Mutations in a nanobody designed against SpoIIID

The target was the bacterial sporulation transcriptional regulator SpoIIID: MQDYIEQRVVEIGKYILATRATVRQVARFFGVSKSTVHKDVTDRLPRINQKMAKEVKKVLEHNKAERHLRGGEATRQKFLRLRQKST

The starting nanobody, numbered sequentially along its chain, was: QVQLQESGGGLVQAGGSLRLSCAASRSLFDYFLMNWYRQPPGMQRELVATITSTGRGGYADSVKGRFTISRDRARNTVYLQMNSLKPEDTGVYYCNAIFVDLSFVYAYDYWGQGTQVTVSS

The two are predicted to dock like this:
């Protein structure tokens, strides 16, 4: 019962790190409310993986700042495409 | 290192079907997110479909109801079933895998070489 919530919280965190998605995009993808996404990443995720929660918060704060500079949807899509890391 | 190999592209009449495959050199459990992108002639690459390691999928509005993404863990393969194809579906289709490293909290992208899909009217 609680297992599916914990799995969702971790999956949401991974999805944000992988895609740089906004709260709205995550809510749409996972079929949950924006407030659920916010609670998952601000309240629940830190209790599961505090390091992941800090990095997710950075992504979400960066997305908010980018919105002001670049004007919305096109910026988010471009930003998602630029997420590459070499090993 | 990860290698992704697409297959299943080709020439097909409008209304027809194709199934694209993306074989990975590692278990798909190691990849959080598998994506299909396409690049139409003279246009930018666009996301078509996505599937997480838990099987949660999403689609671009232009392909919803016609395309289905799926995975086969035993074969380390992700599929894109494309039905009711239209000329505007023409393009190079790319497989993309994203691995999230929880130790360093990084995301790593891997790309295939692409497979051509041409839909004639």
């Amino acid at each position: 019962m609680q297992d599916y919530i914990e799995q969702r919280v971790v999956e949401i965190g991974k999805y944000i790190l992988a895609t740089r998605a906004t709260v709205r995009q995550v809510a749409r993808f996972f079929g949950v409310s924006k407030s659920t996404v916010h609670k998952d990443v601000t309240d629940r995720l830190p209790r599961i993986n505090q390091k992941m929660a800090k990095e997710v918060k950075k992504v979400l704060e960066h997305n908010k700042a980018e919105r002001h500079l670049r004007g919305g949807e096109a910026t988010r899509q471009k930003f998602l495409r630029l997420r590459q890391k070499s090993t | 290192q990860v290698q992704l190999q697409e297959s299943g592209g080709g020439l097909v009449q409008a209304g027809g079907s194709l199934r694209l495959s993306c074989a990975a050199s590692r278990s798909l459990f190691d990849y959080f997110l598998m994506n299909w992108y396409r690049q139409p002639p003279g246009m930018q690459r666009e996301l078509v479909a996505t599937i997480t390691s838990t099987g949660r999928g999403g689609y671009a509005d232009s392909v919803k109801g016609r395309f289905t993404i799926s995975r086969d863990r035993a074969r380390n393969t992700v599929y894109l079933q494309m039905n009711s194809l239209k000329p505007e579906d023409t393009g190079v289709y790319y497989c993309n895998a994203i691995f999230v490293d929880l130790s360093f909290v990084y995301a790593y992208d891997y790309w295939g070489q692409g497979t051509q899909v041409t839909v004639s009217s």

All structures, and all gains, losses and ties described here, were computational estimates rather than measurements.

The first candidate carried the binder mutations Phe32→Asn + Leu102→Asp + Asp109→Arg. Phe32, in CDR1, had packed against target Glu11, Lys14 and Tyr15; in CDR3, Leu102 had met target Lys14 and Met52, and Asp109 target Gln84. In the model, these mutations left the binder better at binding, and they were kept. The new side chains made only glancing contacts, but the binder shifted, bringing its Leu33 onto target Ala18 and its Phe104 onto target Leu17 and Lys51. This repositioning may have explained the gain.

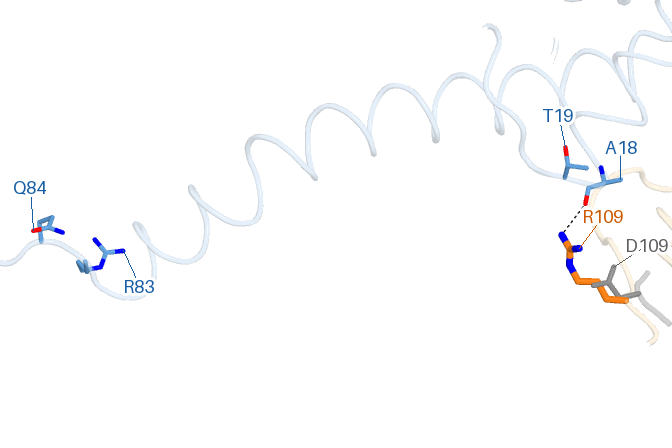
Asp109→Arg near target Ala18, Thr19, Arg83 and Gln84, with the old side chain gray, the new one orange and target residues blue. These views use one predicted model apiece and draw its polar contacts as dashes; only those that persist from model to model count as bonds in the text.

The second candidate was Arg56→Tyr + Gly58→Leu + Arg109→Lys. In CDR2, Arg56 had formed a salt bridge with target Glu11 and lain against Phe29 and Phe30, while Gly58 skimmed Phe29; Arg109 had brushed target Ala18. The variant was predicted to perform far worse than the best design so far. It could not be placed reliably, perhaps because tyrosine lacked the charge to pair with the glutamate.

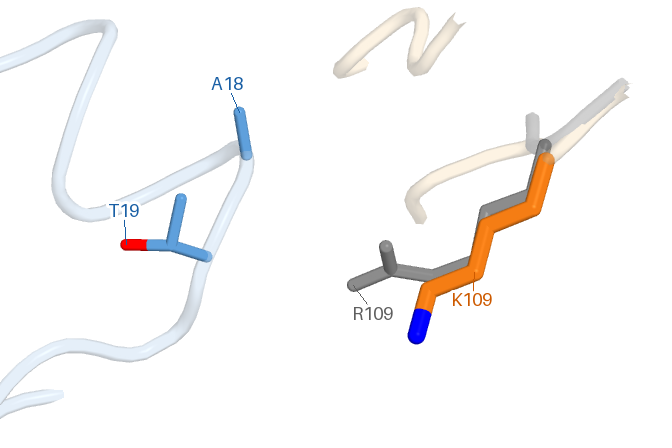
Arg109→Lys, overlaid on the earlier design's pose, near target Ala18 and Thr19.

Next came Leu33→Trp + Phe104→Thr + Val105→Asp. Leu33 had rested on target Tyr15 and Ala18, Phe104 on Leu17, Lys51, Met52 and Glu55, and Val105 on Glu55. Predicted affinity declined sharply, and no dependable pose emerged. Tryptophan may have been too bulky, and Asp105 would have brought a negative charge toward target Glu55.

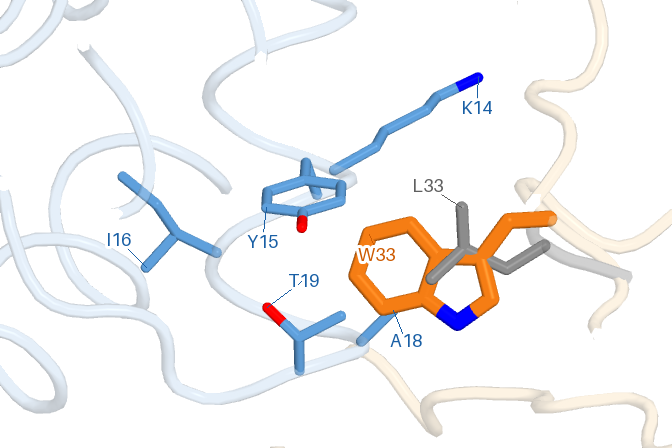
Leu33→Trp, overlaid on the earlier design's pose, near target Lys14, Tyr15, Ala18 and Thr19.

Leu33→Ile + Arg56→Lys + Val105→Ile conservatively altered the binder's contacts with target Tyr15 and Ala18, with Glu11, Phe29 and Phe30, and with Glu55, respectively. By the model's reckoning, this candidate was a weaker binder. Both isoleucines kept their predecessors' partners, and Lys56 still met the phenylalanines, but its salt bridge was missing in the shifted pose. Arginine's broad guanidinium group probably reached target Glu11 in a way that lysine did not.

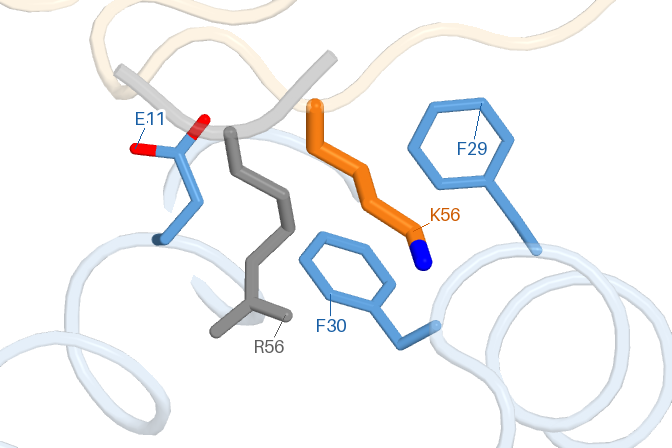
Arg56→Lys beside target Glu11, Phe29 and Phe30.

The fifth candidate combined Leu33→His + Thr54→Asn + Phe104→Asp. Thr54 had hydrogen-bonded to target Glu11, while Leu33 and Phe104 had covered the patches around target Tyr15 and Met52. The model suggested that these mutations severely hindered recognition, and it found no convincing arrangement for the complex. Making both hydrophobic contacts polar, one of them acidic near target Glu55, was a plausible cause.

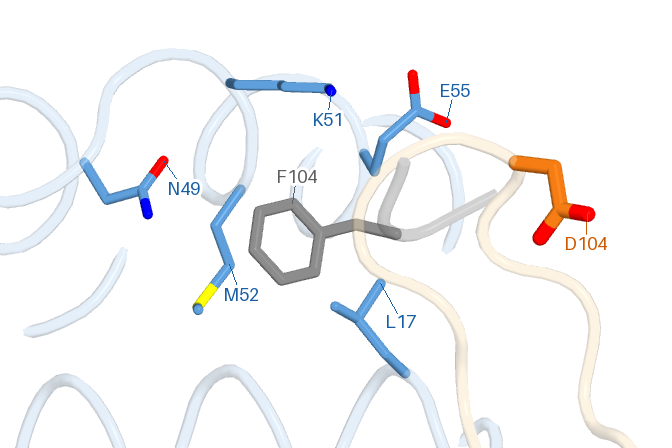
Phe104→Asp, overlaid on the earlier design's pose, near target Leu17, Asn49, Lys51, Met52 and Glu55.

Gly57→Asp + Gly58→His + Phe104→Ile replaced two glycines that skimmed target Phe29, along with the ring lying across target Leu17, Lys51, Met52 and Glu55. In the model, this candidate appeared worse at binding. His58 packed against target Phe29, but Asp57 found no lasting partner and Ile104 only grazed target Lys51. The binder moved, gaining a salt bridge from its Asp102 to target Lys14 and losing one from its Asp61 to target Arg28. The new contacts apparently did not offset those lost.

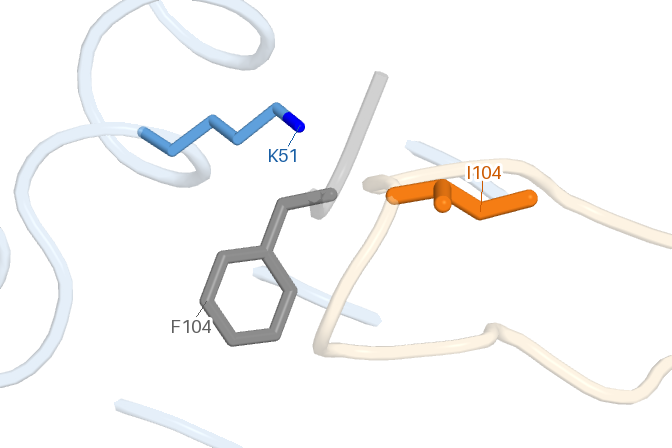
Phe104→Ile near target Lys51, with the old binder overlaid on the new pose.

The seventh candidate was Asn32→Asp + Gly57→Thr + Val105→Ala. Asn32 had lightly touched target Lys14 and Ala18, Gly57 had skimmed Phe29, and Val105 had packed against Glu55. The variant was predicted to perform better and became the best design so far. In a shifted pose, Asp32 formed a salt bridge with target Lys14, while Thr57 and Ala105 made only faint contacts. Adding a complementary charge without adding bulk was the likeliest benefit, although no mutation was tested alone.

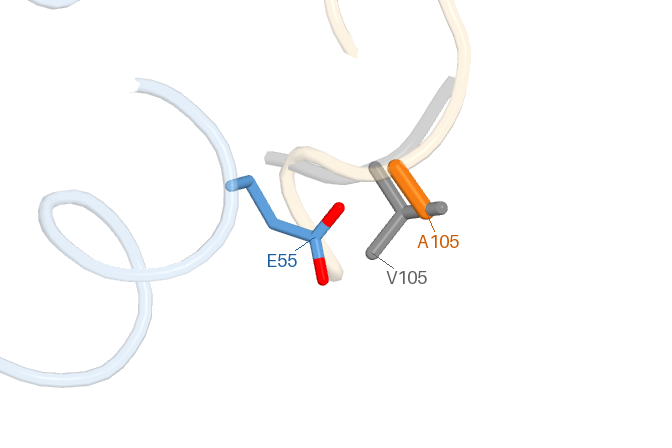
Val105→Ala near target Glu55, with the old binder overlaid on the new pose.

On this new background came Leu33→Ile + Ser103→Ala + Ala107→Val. Leu33 had rested on target Tyr15, Ser103 had brushed Lys51 and Glu55, and Ala107 had brushed Leu17 and Ala18. Predicted affinity declined. Ile33 added target Ala18 to its contacts and Val107 packed against target Leu17, but the binder's Phe104 came away from target Leu17 and Lys51. The larger residue at 107 may have displaced CDR3.

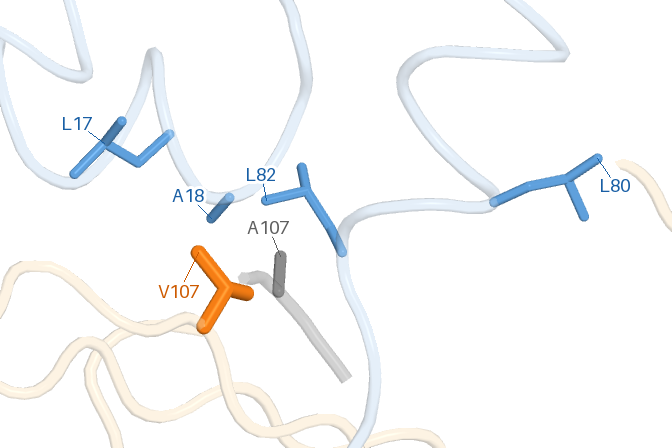
Ala107→Val near target Leu17, Ala18, Leu80 and Leu82.

In Gly58→Leu + Ile98→Val + Tyr110→Ile, the glycine had bordered target Phe29, the isoleucine had packed against target Ala18, and the tyrosine had had no regular partner. By the model's reckoning, this candidate was a much weaker binder. Val98 retained its contact and Leu58 reached target Tyr15, Phe29 and Phe30, but the binder's Thr50 and Thr52 lost their packing on Phe29. The leucine seemed to crowd out existing CDR2 contacts.

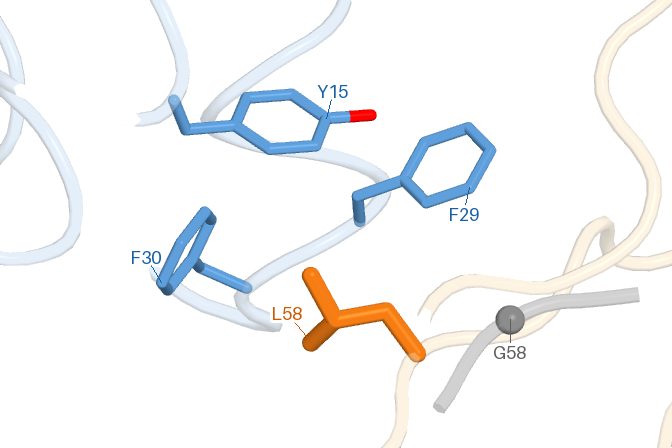
Gly58→Leu beside target Tyr15, Phe29 and Phe30.

The tenth candidate was Leu33→Thr + Thr52→Val + Phe104→Trp + Tyr106→Phe. Leu33 had met target Tyr15; Thr52 had hydrogen-bonded to target Glu11 and packed against Phe29; Phe104 had spanned target Leu17, Asn49, Lys51, Met52 and Glu55; and Tyr106 had been unengaged. The model suggested that recognition was greatly hindered. Trp104 still packed broadly, but Thr33 left target Tyr15, and Val52 had no hydroxyl to offer target Glu11. Those losses probably mattered more.

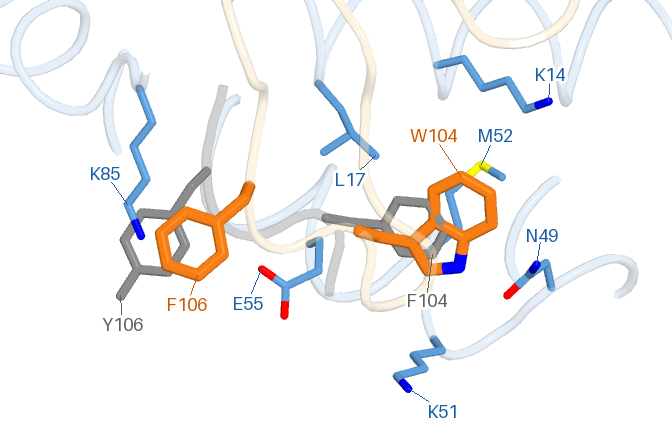
Phe104→Trp + Tyr106→Phe, with target Lys14, Leu17, Lys51, Met52, Glu55 and Lys85.

Asp32→Glu + Arg109→Thr + Tyr110→Lys changed the salt-bridge partner of target Lys14, an arginine lying against target Leu82, and an unengaged tyrosine. In the model, the binder appeared no better or worse, and the mutations were not kept. Glu32 packed against target Lys14 and Ala18 without the bridge, Thr109 and Lys110 made no sustained contact, and the binder's Thr52 lost its hydrogen bond to target Glu11. The contacts did not explain why these losses were tolerated.

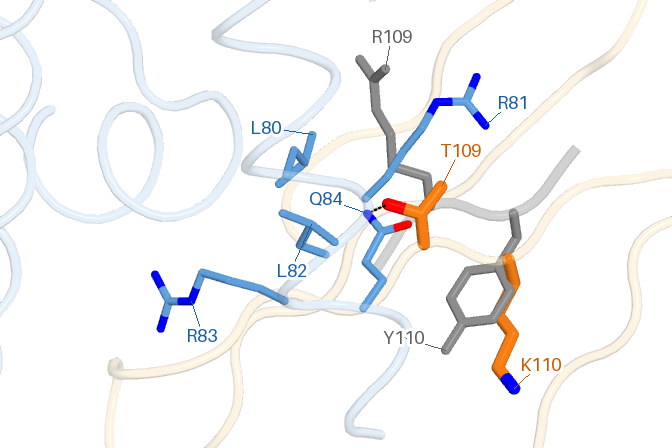
Arg109→Thr + Tyr110→Lys near target Leu80, Arg81, Leu82, Arg83 and Gln84.

The twelfth candidate, Leu33→Gln + Arg56→Lys + Phe104→Tyr + Tyr106→His, altered the residues facing target Tyr15, Glu11 and the Met52 patch, plus the unengaged Tyr106. It was predicted to perform far worse than the best design so far. The binder docked differently, with Gln33 hydrogen-bonded to target Ser35, Tyr104 against target Leu60 and Lys64, and Lys56 unfavorably close to target Arg8. Changing several anchors together presumably undermined the original site.

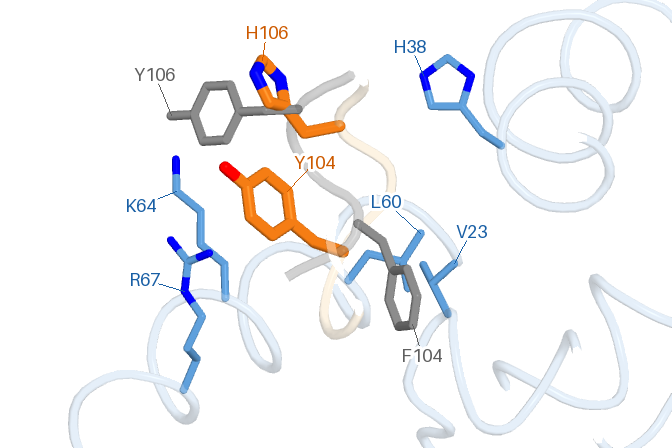
Phe104→Tyr + Tyr106→His near target His38, Leu60 and Lys64, with the old binder overlaid on the new pose.

Leu33→Gly + Ile98→Thr + Asp102→Gln + Ala107→Leu followed. Leu33 and Ile98 had packed against target Tyr15 and Ala18, respectively, while Asp102 had grazed Lys51, and Ala107 had grazed Leu17 and Ala18. Predicted affinity fell steeply. Gly33 and Thr98 lost hold of the target, whereas Leu107 reached target Ala18, Leu80 and Leu82 and made a backbone hydrogen bond with Arg83. Contacts with the target's C-terminal stretch seemed a poor substitute for central hydrophobic packing.

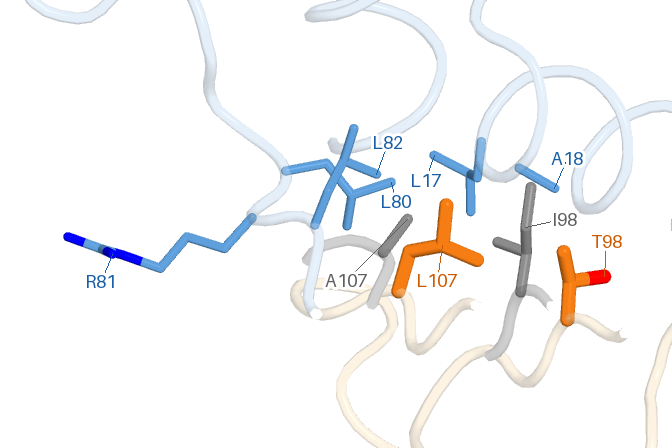
Ala107→Leu + Ile98→Thr near target Leu17, Ala18, Leu80, Arg81 and Leu82.

The fourteenth candidate was Thr52→Lys + Gly58→Trp + Phe104→Gln. Thr52 had bonded to target Glu11, Gly58 had bordered Phe29, and Phe104 had covered the Leu17 and Met52 patch. By the model's reckoning, it was a far weaker binder, with no trustworthy pose. Two large side chains probably could not fit where CDR2 approached target Phe29.

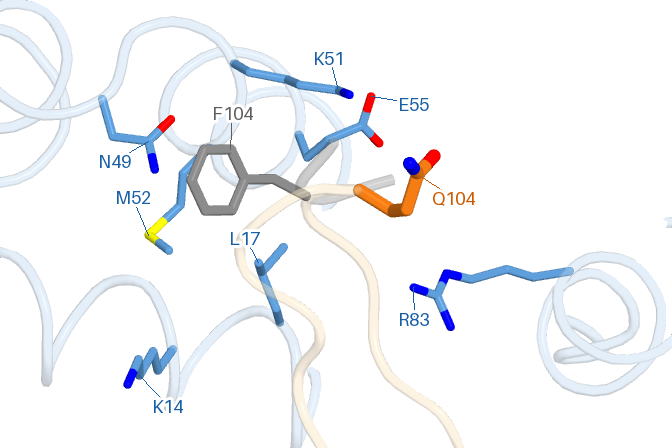
Phe104→Gln near target Leu17, Asn49, Lys51, Met52 and Glu55.

In Thr52→Ser + Ala107→Arg + Tyr108→Val + Tyr110→Gln, Thr52 had engaged target Glu11 and Phe29, Ala107 had brushed Leu17 and Ala18, Tyr108 had brushed Arg83, and Tyr110 had lacked a partner. The model suggested that recognition suffered badly. Ser52 preserved the hydrogen bond but, lacking threonine's methyl group, lost target Phe29. Val108 and Gln110 made no stable contact, and Arg107 lay against target Arg20, where like charges probably repelled.

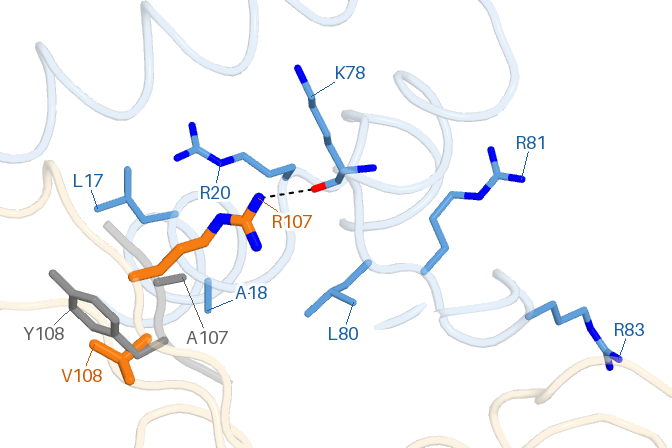
Ala107→Arg + Tyr108→Val near target Leu17, Ala18, Arg20 and Arg83.

The sixteenth candidate was Leu33→Ile + Thr54→Leu + Asp101→Ser + Phe104→Thr. Leu33 had rested on target Tyr15, Thr54 had hydrogen-bonded to Glu11, Asp101 had been unengaged, and Phe104 had covered the Met52 patch. In the model, the binder appeared better at binding, and this became the best design so far. Ile33 met target Tyr15 and Ala18, Leu54 packed against Glu11, and Ser101 and Thr104 grazed Met52 and Lys51, respectively. The binder shifted, bringing its Asp32, Val100 and Asp102 against target Lys14, with Asp102 adding a salt bridge. That may have compensated for the lost ring. However, Ile33, Thr104 and this bridge had each appeared in poorer candidates, so the gain seemed to belong to the combination.

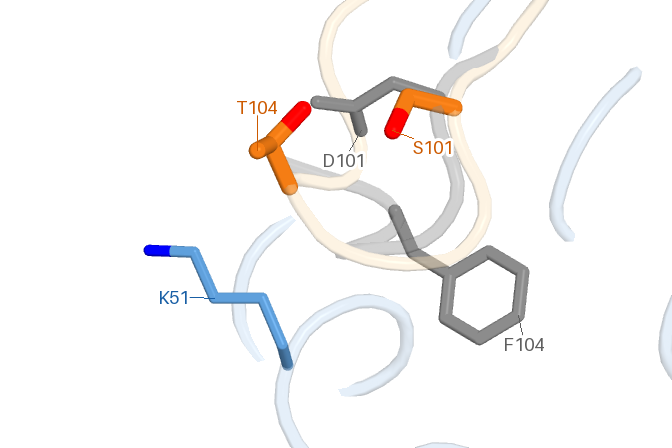
Phe104→Thr + Asp101→Ser near target Lys51, with the old binder overlaid on the new pose.

From that design came Asp32→Glu + Ser101→Asn + Thr104→Leu. Asp32 had been paired with target Lys14, while Ser101 and Thr104 had lightly touched Met52 and Lys51. The variant was predicted to perform far worse. Glu32 kept the salt bridge and Leu104 gained nothing, while the binder's Thr52 lost its bond to target Glu11 and its Val100 left target Leu17. Larger side chains may have unsettled the fit, but Glu32 and the loss of that bond had been tolerated earlier, leaving the cause uncertain.

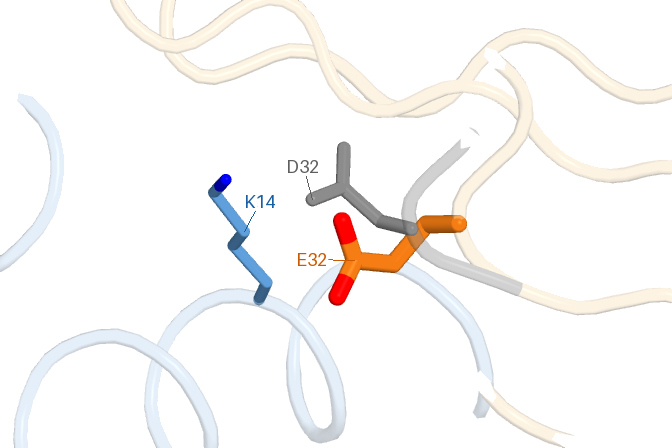
Asp32→Glu beside target Lys14.

Asp32→Gly + Thr52→Asn + Tyr59→Asp replaced the residues bonded to target Lys14 and Glu11, and a CDR2 tyrosine without a regular partner. Predicted affinity declined. Gly32 lost contact, Asn52 only skimmed target Glu11, Phe29 and Phe30, and Asp59 grazed target Leu80 and Arg81. The binder's Ser53 picked up a hydrogen bond to target Glu11, but its Arg56 lost the salt bridge there. Weaker charge pairing was the probable cause.

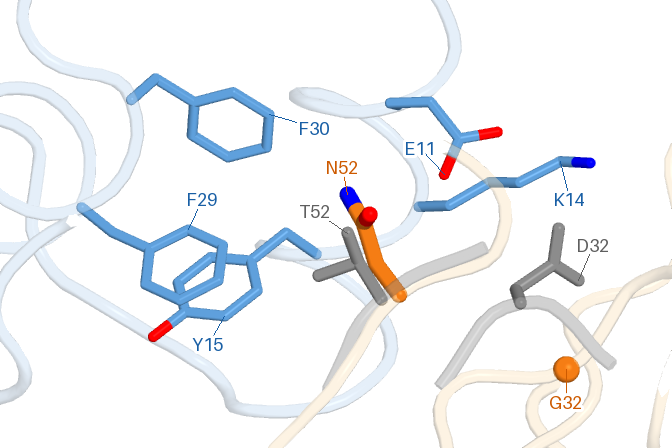
Thr52→Asn + Asp32→Gly near target Glu11, Lys14, Tyr15, Phe29 and Phe30.

The best design overall was the sixteenth candidate, which had inherited the first and seventh. It was predicted to bind far better than the starting nanobody, through a confidently modelled interface. Its sequence was: QVQLQESGGGLVQAGGSLRLSCAASRSLFDYDIMNWYRQPPGMQRELVATITSLGRTGYADSVKGRFTISRDRARNTVYLQMNSLKPEDTGVYYCNAIFVSDSTAYAYRYWGQGTQVTVSS

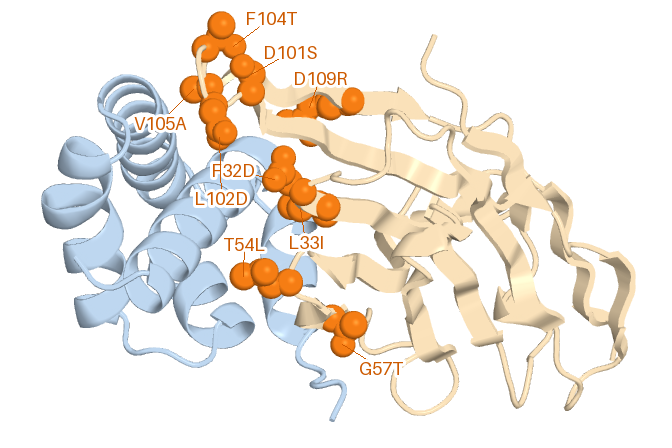
The final complex, with the target pale blue, the binder pale orange and side chains differing from the start shown as orange spheres.

Taken together, the predictions favored complementary charges around a compact hydrophobic center. Target Lys14 was matched by aspartates at binder positions 32 and 102. Target Glu11 and the neighboring Phe29 and Phe30 were best served by the binder's Arg56 and Thr52, each combining a polar bond with packing, supported by Thr50 and Leu54. Target Tyr15, Leu17 and Ala18 suited medium-sized aliphatic side chains, supplied by the binder's Ile33, Ile98 and Val100. A small Ala105 fitted against target Lys51, Met52 and Glu55, and the binder's Arg109 hydrogen-bonded to the backbone of target Leu17 and Ala18. An aromatic ring at binder position 104 was dispensable in the final combination.

The predictions disfavored replacing the binder's Thr52 or Arg56, enlarging its Gly58 or Ala107, shrinking its Ile98, and putting polar, very small or very large residues at position 33. They also argued against acidic side chains near target Glu55 and basic ones near target Arg20. Because the mutations always came in groups, each of these preferences remained an inference.